# Side-chain replacements in a minibinder against a TniQ family protein

The starting design is a 72-residue minibinder whose three helices sit against a TniQ family protein from Cyanophyceae.

Target sequence: MRLENGLESWLFPVEPMEGESLSHFLGRVRRRNHLTPNALGQLAGIGAIITRWERFHLNPFPTDKELKALGEVVGVDAERLREMLPPKGEGMMFEPIRLCGACYADSACHKIEWQFKSVWMCEKHRLKLLSKCPQCGKKFKIPALWEFGECDRCRLLFREMAKSSKIQQTSISLFSDSLS

Starting design: QTLIDMLREAVAAAVGNLTALESLLKKLQRAQFQQAVQRSDQGGAERWEDEELLRELEKQKQFVEREIAKHQ

Predicted structure:
């Protein structure tokens, strides 16, 4: 017998954000409820496979049974969980992790589309996706680990990275044009 | 804000509301189970943060049980 909808059964429920990647969502669920990836996997009966999903290692692709099992634990329909995964036929990259700072300022989550091979820029803000911190060059951790939304070396906030990137790009462009 | 602070706030908000208290009791019991699964996975190793949370969950569960009993 399925228990009452899972969000109501959790002490500290977490709802998916629009466009959020599964990696980012799983990290939020775990941290809000003081759980490791292994513990969450054991609760869902899928073991360590959660860790692979957090890293975008989606071969084999998550099955309907696995998503249903996870969904019953975290209180999210399997169909909704599938929306946090790439659509059929979409080529994915598991590295580098990419982000748009302006999008992050609007909604503090990693978007699954930022890992599509076919996507290289944020259309909403018309900014190239960042694959590393624009201030110090450090590559981004997997989104499951984005606890504070910041570069783990220099602590520049992701939400400020469009400003830093835009300022840096503008300065380079002005400098190059001026000398020409 | 710590998990313990959030737990205490949730319990305080439910005081005087039997439906909220009964719902919260089920959530507290589930949280205890989830933490027991995690502790078993870690080989039973004691961690100060885990032990503090477990003690607080039990404390708050007992308090909620007493509050529910007042309505019976």
């Amino acid at each position: 017998m399925r228990l009452e909808n899972g969000l109501e059964s959790w002490l500290f429920p977490v709802e998916p954000m629009e466009g959020e990647s599964l990696s980012h969502f799983l990290g939020r669920v775990r941290r809000r409820n003081h759980l490791t990836p292994n513990a969450l996997g054991q609760l869902a009966g899928i073991g360590a496979i959660i860790t692979r999903w957090e890293r975008f290692h989606l071969n084999p692709f998550p099955t309907d049974k696995e998503l249903k099992a996870l969904g019953e634990v975290v209180g999210v329909d399997a169909e909704r969980l599938r929306e946090m995964l790439p659509p059929k036929g979409e080529g994915m990259m598991f590295e580098p992790i990419r982000l748009c700072g302006a999008c992050y300022a609007d909604s503090a989550c990693h978007k699954i589309e930022w890992q599509f091979k076919s996507v290289w820029m944020c259309e909403k803000h018309r900014l190239k996706l960042l694959s590393k911190c624009p201030q110090c060059g450090k590559k981004f951790k997997i989104p499951a680990l984005w606890e504070f939304g910041e570069c783990d070396r220099c602590r520049l906030l992701f939400r400020e990275m469009a400003k830093s990137s835009k300022i840096q790009q503008t300065s380079i462009s002005l400098f190059s044009d001026s000398l020409s | 804000q710590t998990l313990i602070d959030m737990l205490r706030e949730a319990v305080a908000a439910a005081v005087g509301n039997l439906t909220a208290l009964e719902s919260l009791l089920k959530k507290l019991q589930r949280a205890q189970f989830q933490q027991a699964v995690q502790r078993s996975d870690q080989g039973g190793a004691e961690r100060w943060e885990d032990e503090e949370l477990l003690r607080e969950l039990e404390k708050q569960k007992q308090f909620v049980e007493r509050e529910i009993a007042k309505h019976q």

Binder helix 2 supplies most of the interface, running from target E8–L11 to the target's H34–T36 loop and the helix bearing A39, Q42 and L43. Helix 1 rests on target L11, F12 and R32, while helix 3 meets target H34. All structures and binding outcomes here come from prediction rather than measurement. Each candidate is made from, and compared with, the incumbent, the best design so far.

1. Q: Does L57->V, in binder helix 3, reduce affinity for the target?

A: Yes, predicted affinity falls sharply. Binder L57 only grazes target L11, yet with valine there the binder has no reliable placement. So slight a contact does not explain the loss; the leucine may help hold the binder's own helices together. The starting design remains the incumbent.

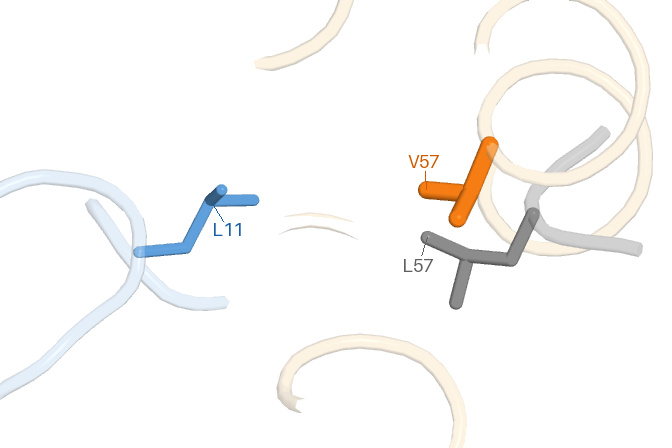
Binder L57->V beside target L11, with the old side chain gray, the new one orange and the target blue. The close-ups each come from a single predicted structure, whose polar contacts are dashed; the text counts only contacts that most of the models share.

2. Q: What is the binding outcome of L7->H in binder helix 1 together with Q38->F in helix 2?

A: Predicted binding is severely impaired, and both are dropped. Binder L7 rests on target L11, while binder Q38 hydrogen-bonds to the backbone of target H34 and T36 and lies against L35 and A39. The candidate finds no dependable fit. Phenylalanine cannot form those bonds and histidine is more polar than leucine, so either could be responsible.

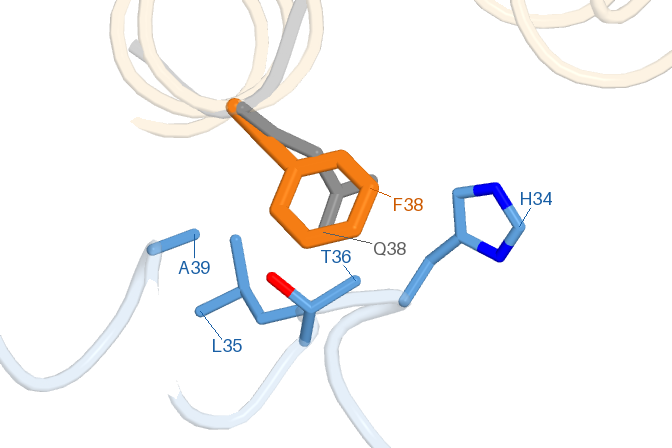
Binder Q38->F with target H34, L35, T36 and A39.

3. Q: Weaker or stronger: the binder with L7->W in helix 1?

A: Much weaker, by prediction, so L7 stays. The leucine lies against target L11, whereas the tryptophan candidate cannot be placed with confidence. The large indole ring may be too bulky for the space between binder and target.

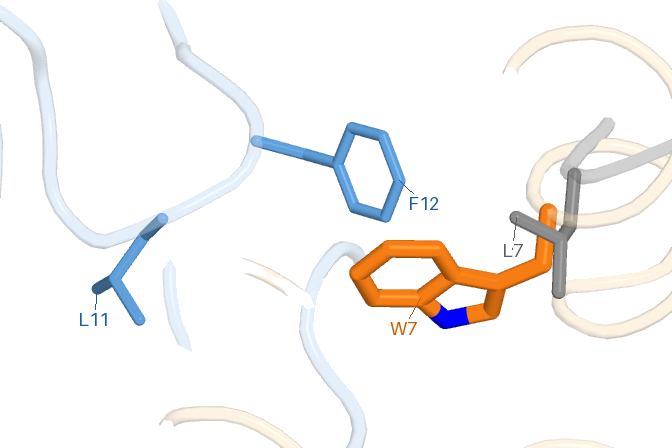
Binder L7->W near target L11 and F12.

4. Q: Is F33->Y, in binder helix 2, harmful or helpful to the complex?

A: Neither; it is predicted to be roughly neutral, and the incumbent stands. Binder F33 leans on target L43. Tyrosine keeps that contact and also reaches target L3, suggesting that the shared aromatic ring does the work and the hydroxyl adds little.

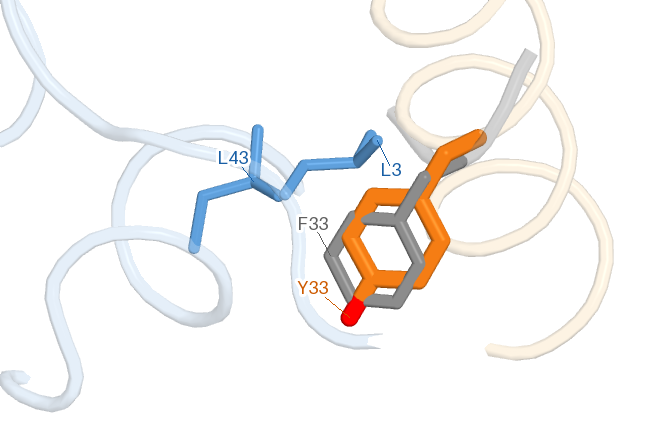
Binder F33->Y with target L3 and L43.

5. Q: Consider D50->Q in binder helix 3. Does it raise, lower or preserve binding?

A: It roughly preserves predicted binding and is not adopted. Binder D50 hydrogen-bonds to target H34, which glutamine only brushes, and binder L7 loses its contact with target L11. Neither interaction appears essential here.

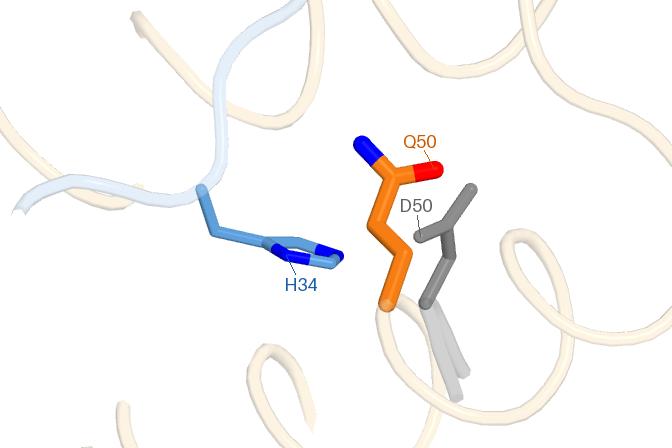
Binder D50->Q beside target H34.

6. Q: Does R30->K, in binder helix 2, favour or disfavour binding?

A: It strongly disfavours binding in the model, and R30 stays. The arginine lies against target S9 and hydrogen-bonds to the backbone of target V73; with lysine, no convincing complex forms. Positive charge alone seems insufficient, and arginine's broad, flat end may matter.

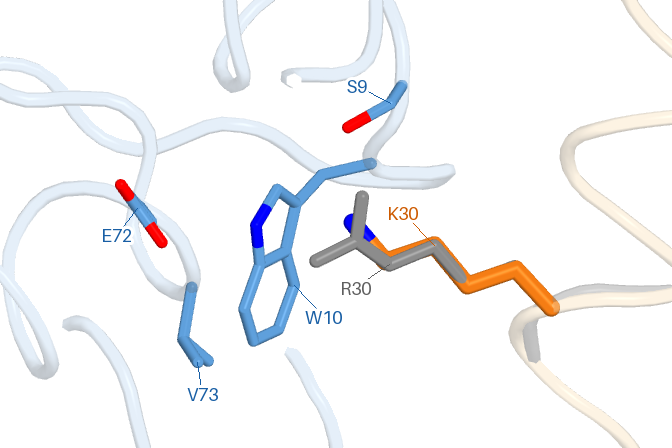
Binder R30->K among target S9, W10, E72 and V73.

7. Q: Does pairing M6->F in binder helix 1 with Q38->I in helix 2 reduce affinity?

A: Yes, computed affinity drops steeply, and the pair is set aside. Binder M6 sits against target F12 and R32, and binder Q38 bonds to the backbone of target H34 and T36. The candidate has no trustworthy docked position. Isoleucine lacks the bonding amide and phenylalanine is stiffer than methionine, but their effects cannot be separated.

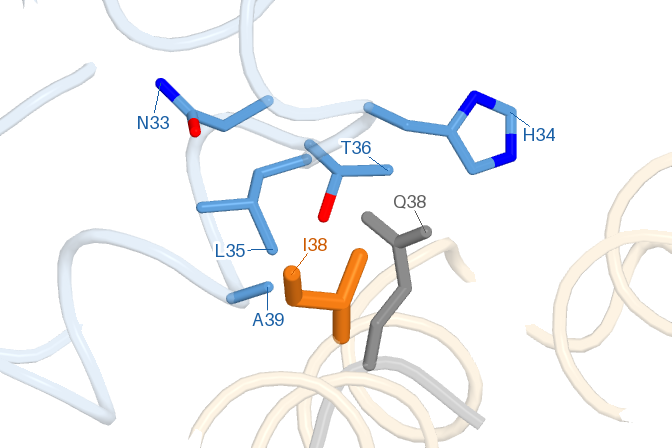
Binder Q38->I with target N33 to T36 and A39.

8. Q: How does binding fare with K27->H and R30->M, both in binder helix 2?

A: It is predicted to be greatly impaired, and neither is kept. Binder K27 stretches along target E8, S9, W10 and L11, while binder R30 engages target S9 and V73. The candidate's placement is uncertain. Histidine's shorter reach, the loss of arginine's flat end, or both may unsettle this patch.

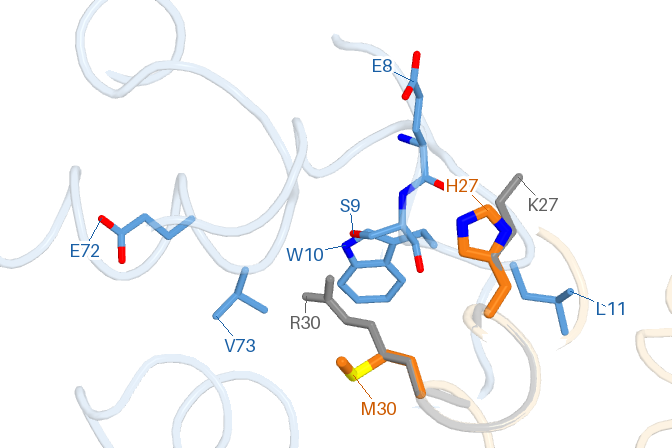
Binder K27->H and R30->M with target E8 to L11, E72 and V73.

9. Q: Weaker or stronger: the binder with L53->V in helix 3?

A: Stronger, by prediction, and this candidate becomes the incumbent. Valine rests on target H34 just as leucine does, and binder L3 gains a contact with target N33. The smaller side chain may let the helices settle closer to this part of the target.

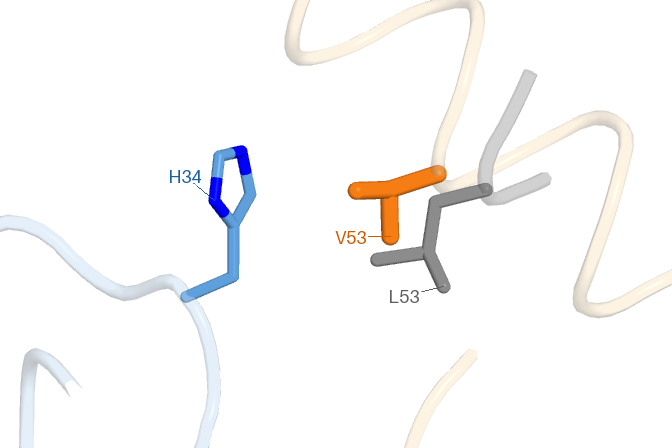
Binder L53->V beside target H34.

10. Q: Are D41->L in binder helix 2 and L57->G in helix 3 together harmful or helpful?

A: Very harmful to the modelled complex, so the incumbent holds. Binder D41 touches target Q42 and binder L57 skims target L11, but the candidate adopts no reliable position. Glycine tends to destabilise helices, and the loss with L57->V casts suspicion on that position, although this pair isolates neither replacement.

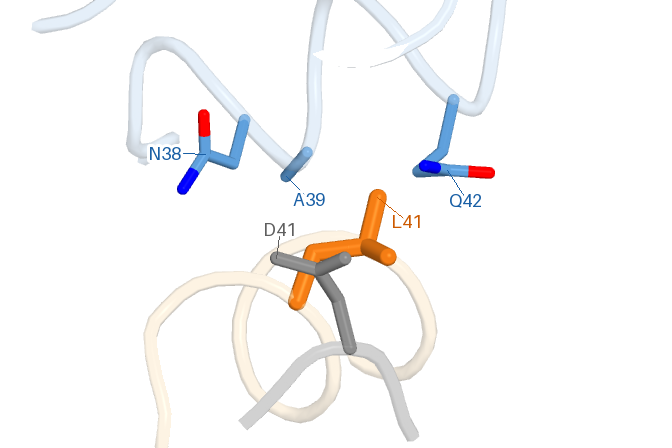
Binder D41->L with target N38, A39 and Q42.

11. Q: Consider R30->Y in binder helix 2. Does it raise, lower or preserve binding?

A: It greatly lowers predicted binding, and the candidate is dropped. In this incumbent, binder R30 hydrogen-bonds to target S9 and to the backbone of target E4 and V73. With tyrosine, no credible complex emerges. In these surroundings, the ring apparently cannot make up for that network.

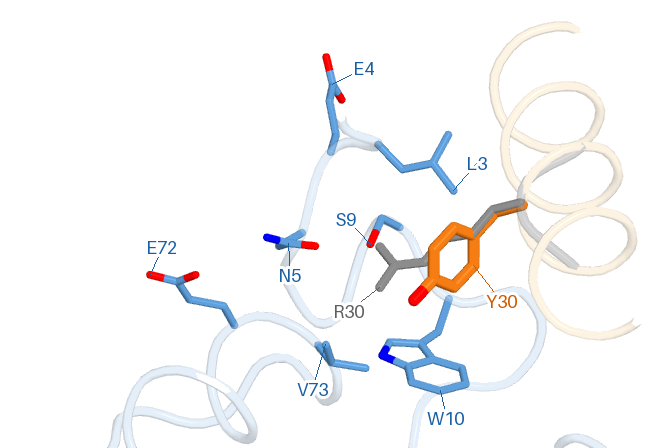
Binder R30->Y among target residues including E4, S9, W10 and V73.

12. Q: Does Q35->H, in binder helix 2, favour or disfavour binding?

A: It disfavours predicted binding, so Q35 remains. The glutamine hydrogen-bonds to the backbone of both target N33 and H34. Histidine keeps only the N33 bond and leans on target H34 and L35. Binder L3 also loses target N33, and binder D50 and V53 lose target H34, which suggests the ring shifts the fit around this loop.

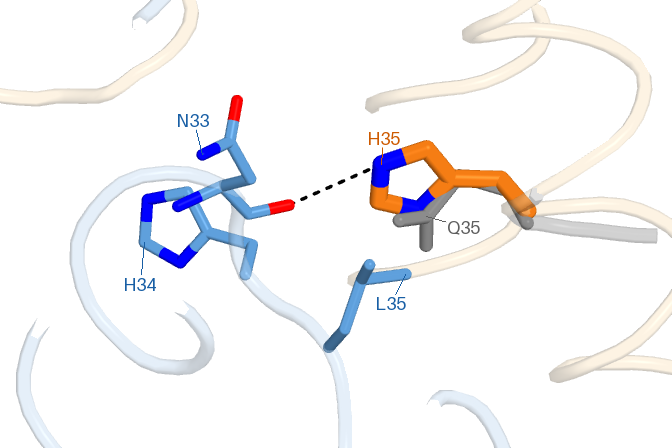
Binder Q35->H with target N33, H34 and L35.

13. Q: Do V37->L and Q38->F, both in binder helix 2, reduce affinity?

A: Yes, expected affinity is far lower, and neither is retained. Binder V37 meets target L43, while binder Q38 bonds to the backbone of target H34 and T36 and to the T36 side chain. The candidate cannot be docked convincingly. Losing Q38 is a plausible cause, shared with candidates 2 and 7, but the larger leucine may contribute.

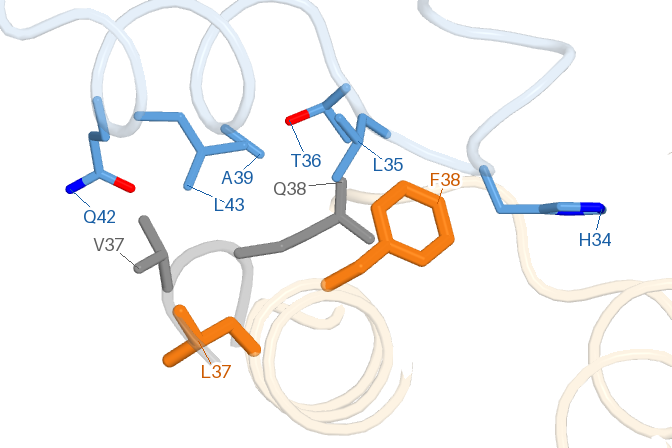
Binder V37->L and Q38->F with target H34 to T36, A39, Q42 and L43.

14. Q: What is the binding outcome of Q42->S in binder helix 2 with D50->L in helix 3?

A: Modelled binding is heavily impaired, and the incumbent stays. Binder Q42 brushes target T36, whereas serine makes no lasting contact. Leucine trades binder D50's hydrogen bond to target H34 for a faint touch. Binder Q35 gains packing on target H34, but binder L3 loses target N33 and binder D41 loses target Q42. Since D50->Q gives up the same bond harmlessly, that loss alone is an unlikely explanation.

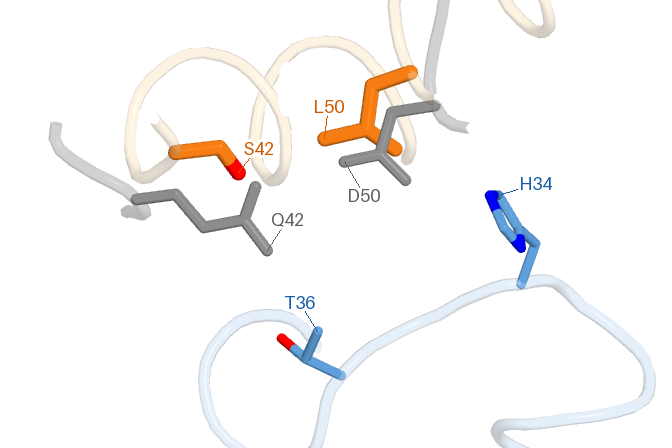
Binder Q42->S and D50->L with target H34 and T36.

15. Q: Weaker or stronger: the binder with F33->I in helix 2?

A: Weaker in the prediction, so F33 is kept. In this incumbent the ring spans target L3 and L43, while isoleucine reaches only target L3. Given that tyrosine is tolerated, an aromatic ring seems the better shape for bridging the two leucines.

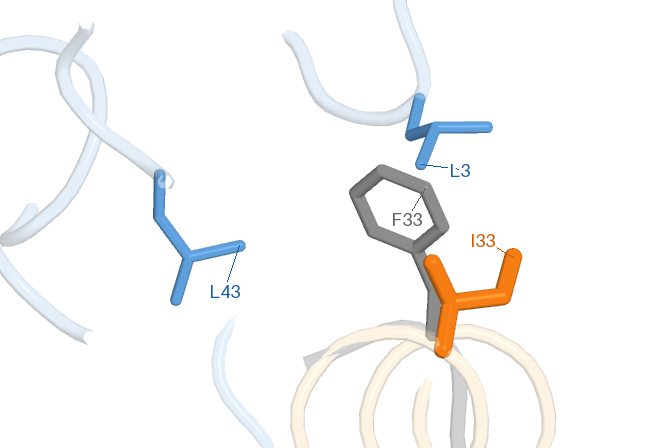
Binder F33->I with target L3 and L43.

16. Q: Is Q35->Y, in binder helix 2, harmful or helpful to the complex?

A: It is predicted to be very harmful and is discarded. Glutamine bonds to the backbone of target N33 and H34, while tyrosine leaves the binder without a settled position. As with histidine, a ring seems a poor substitute for a slender amide here.

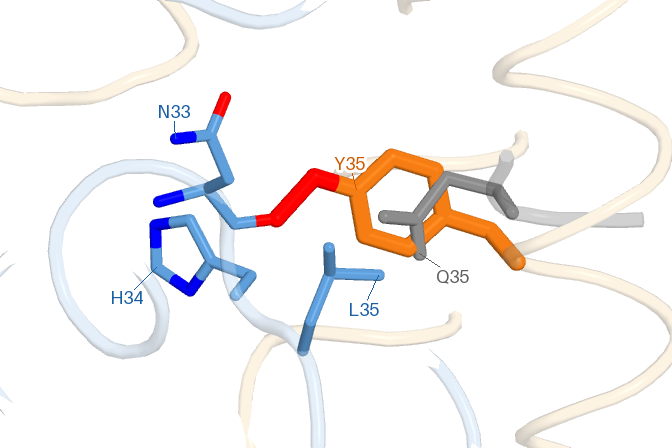
Binder Q35->Y near target N33, H34 and L35.

17. Q: Consider L3->Y in binder helix 1. Does it raise, lower or preserve binding?

A: It raises predicted binding and joins V53 in the new incumbent. Leucine touches target F12 and N33; tyrosine keeps both and extends to target H34. The wider aromatic surface appears to outweigh two lost contacts, binder M6 with target R32 and binder L7 with target L11.

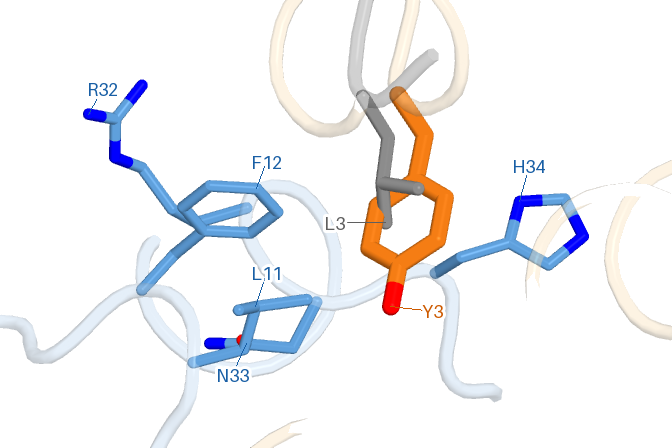
Binder L3->Y with target L11, F12, R32, N33 and H34.

18. Q: Do R30->Y and D41->L, together in binder helix 2, favour or disfavour binding?

A: They favour predicted binding, and both are carried forward. In the incumbent, binder R30 engages only target S9. Tyrosine gives up that hydrogen bond but lies across target L3, S9 and W10. Binder D41 touches only target Q42, whereas leucine covers N38, A39 and Q42, and binder M6 regains target R32. The contrast with candidate 11 could reflect binder Y3, L41 or both, so neither replacement earns the credit alone.

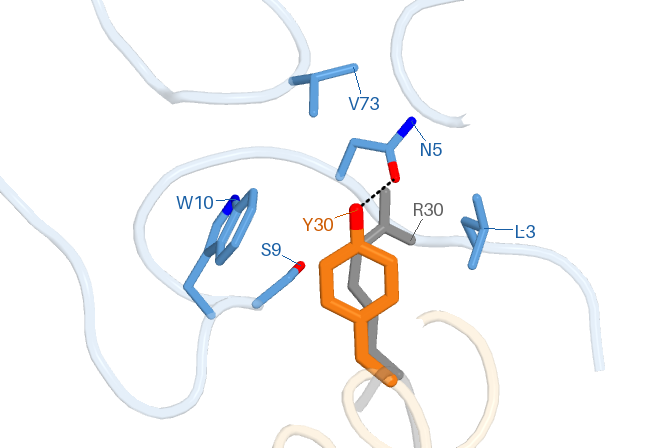
Binder R30->Y with target L3, N5, S9, W10 and V73.

Candidate 18 is the best design overall. It carries L3->Y, R30->Y, D41->L and L53->V, has a confidently modelled interface, and is predicted to bind far better than the start.

Final design: QTYIDMLREAVAAAVGNLTALESLLKKLQYAQFQQAVQRSLQGGAERWEDEEVLRELEKQKQFVEREIAKHQ

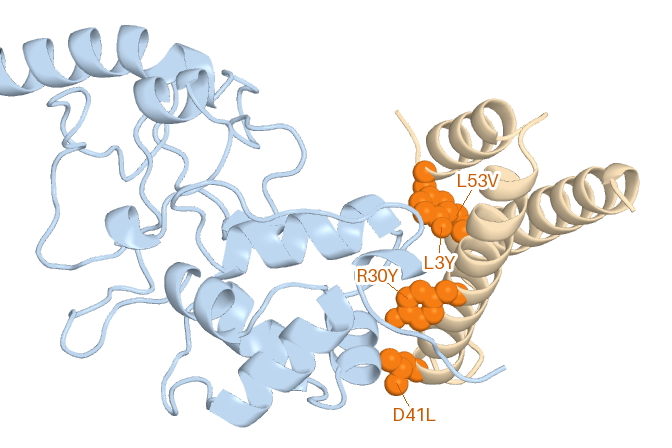
The whole final complex, with the target pale blue, the binder pale orange and the side chains that differ from the start as orange spheres.

For this target, the predictions favour a binder whose helix 2 offers slim hydrogen-bonding side chains flanked by packing surfaces. Binder Q35 and Q38 suit the backbone of target N33, H34 and T36. Rings at binder position 35 are best avoided, and every candidate lacking Q38 fares badly, though always with a second replacement. Around them, the favoured design has an aromatic ring at position 33 for target L3 and L43, with binder K27, L28, A31, Q34 and V37 together covering target W10, L11 and L43.

The predictions also favour tyrosine at binder position 3 and valine at 53, both against target H34. Binder position 30 depends on context: arginine is preferred to lysine, and tyrosine is favoured only in the company of Y3 and L41. Binder position 50 accepts glutamine as well as aspartate. Tryptophan at binder position 7 and the pairing of S42 with L50 are disfavoured, as is shortening binder L57, even though it hardly meets the target.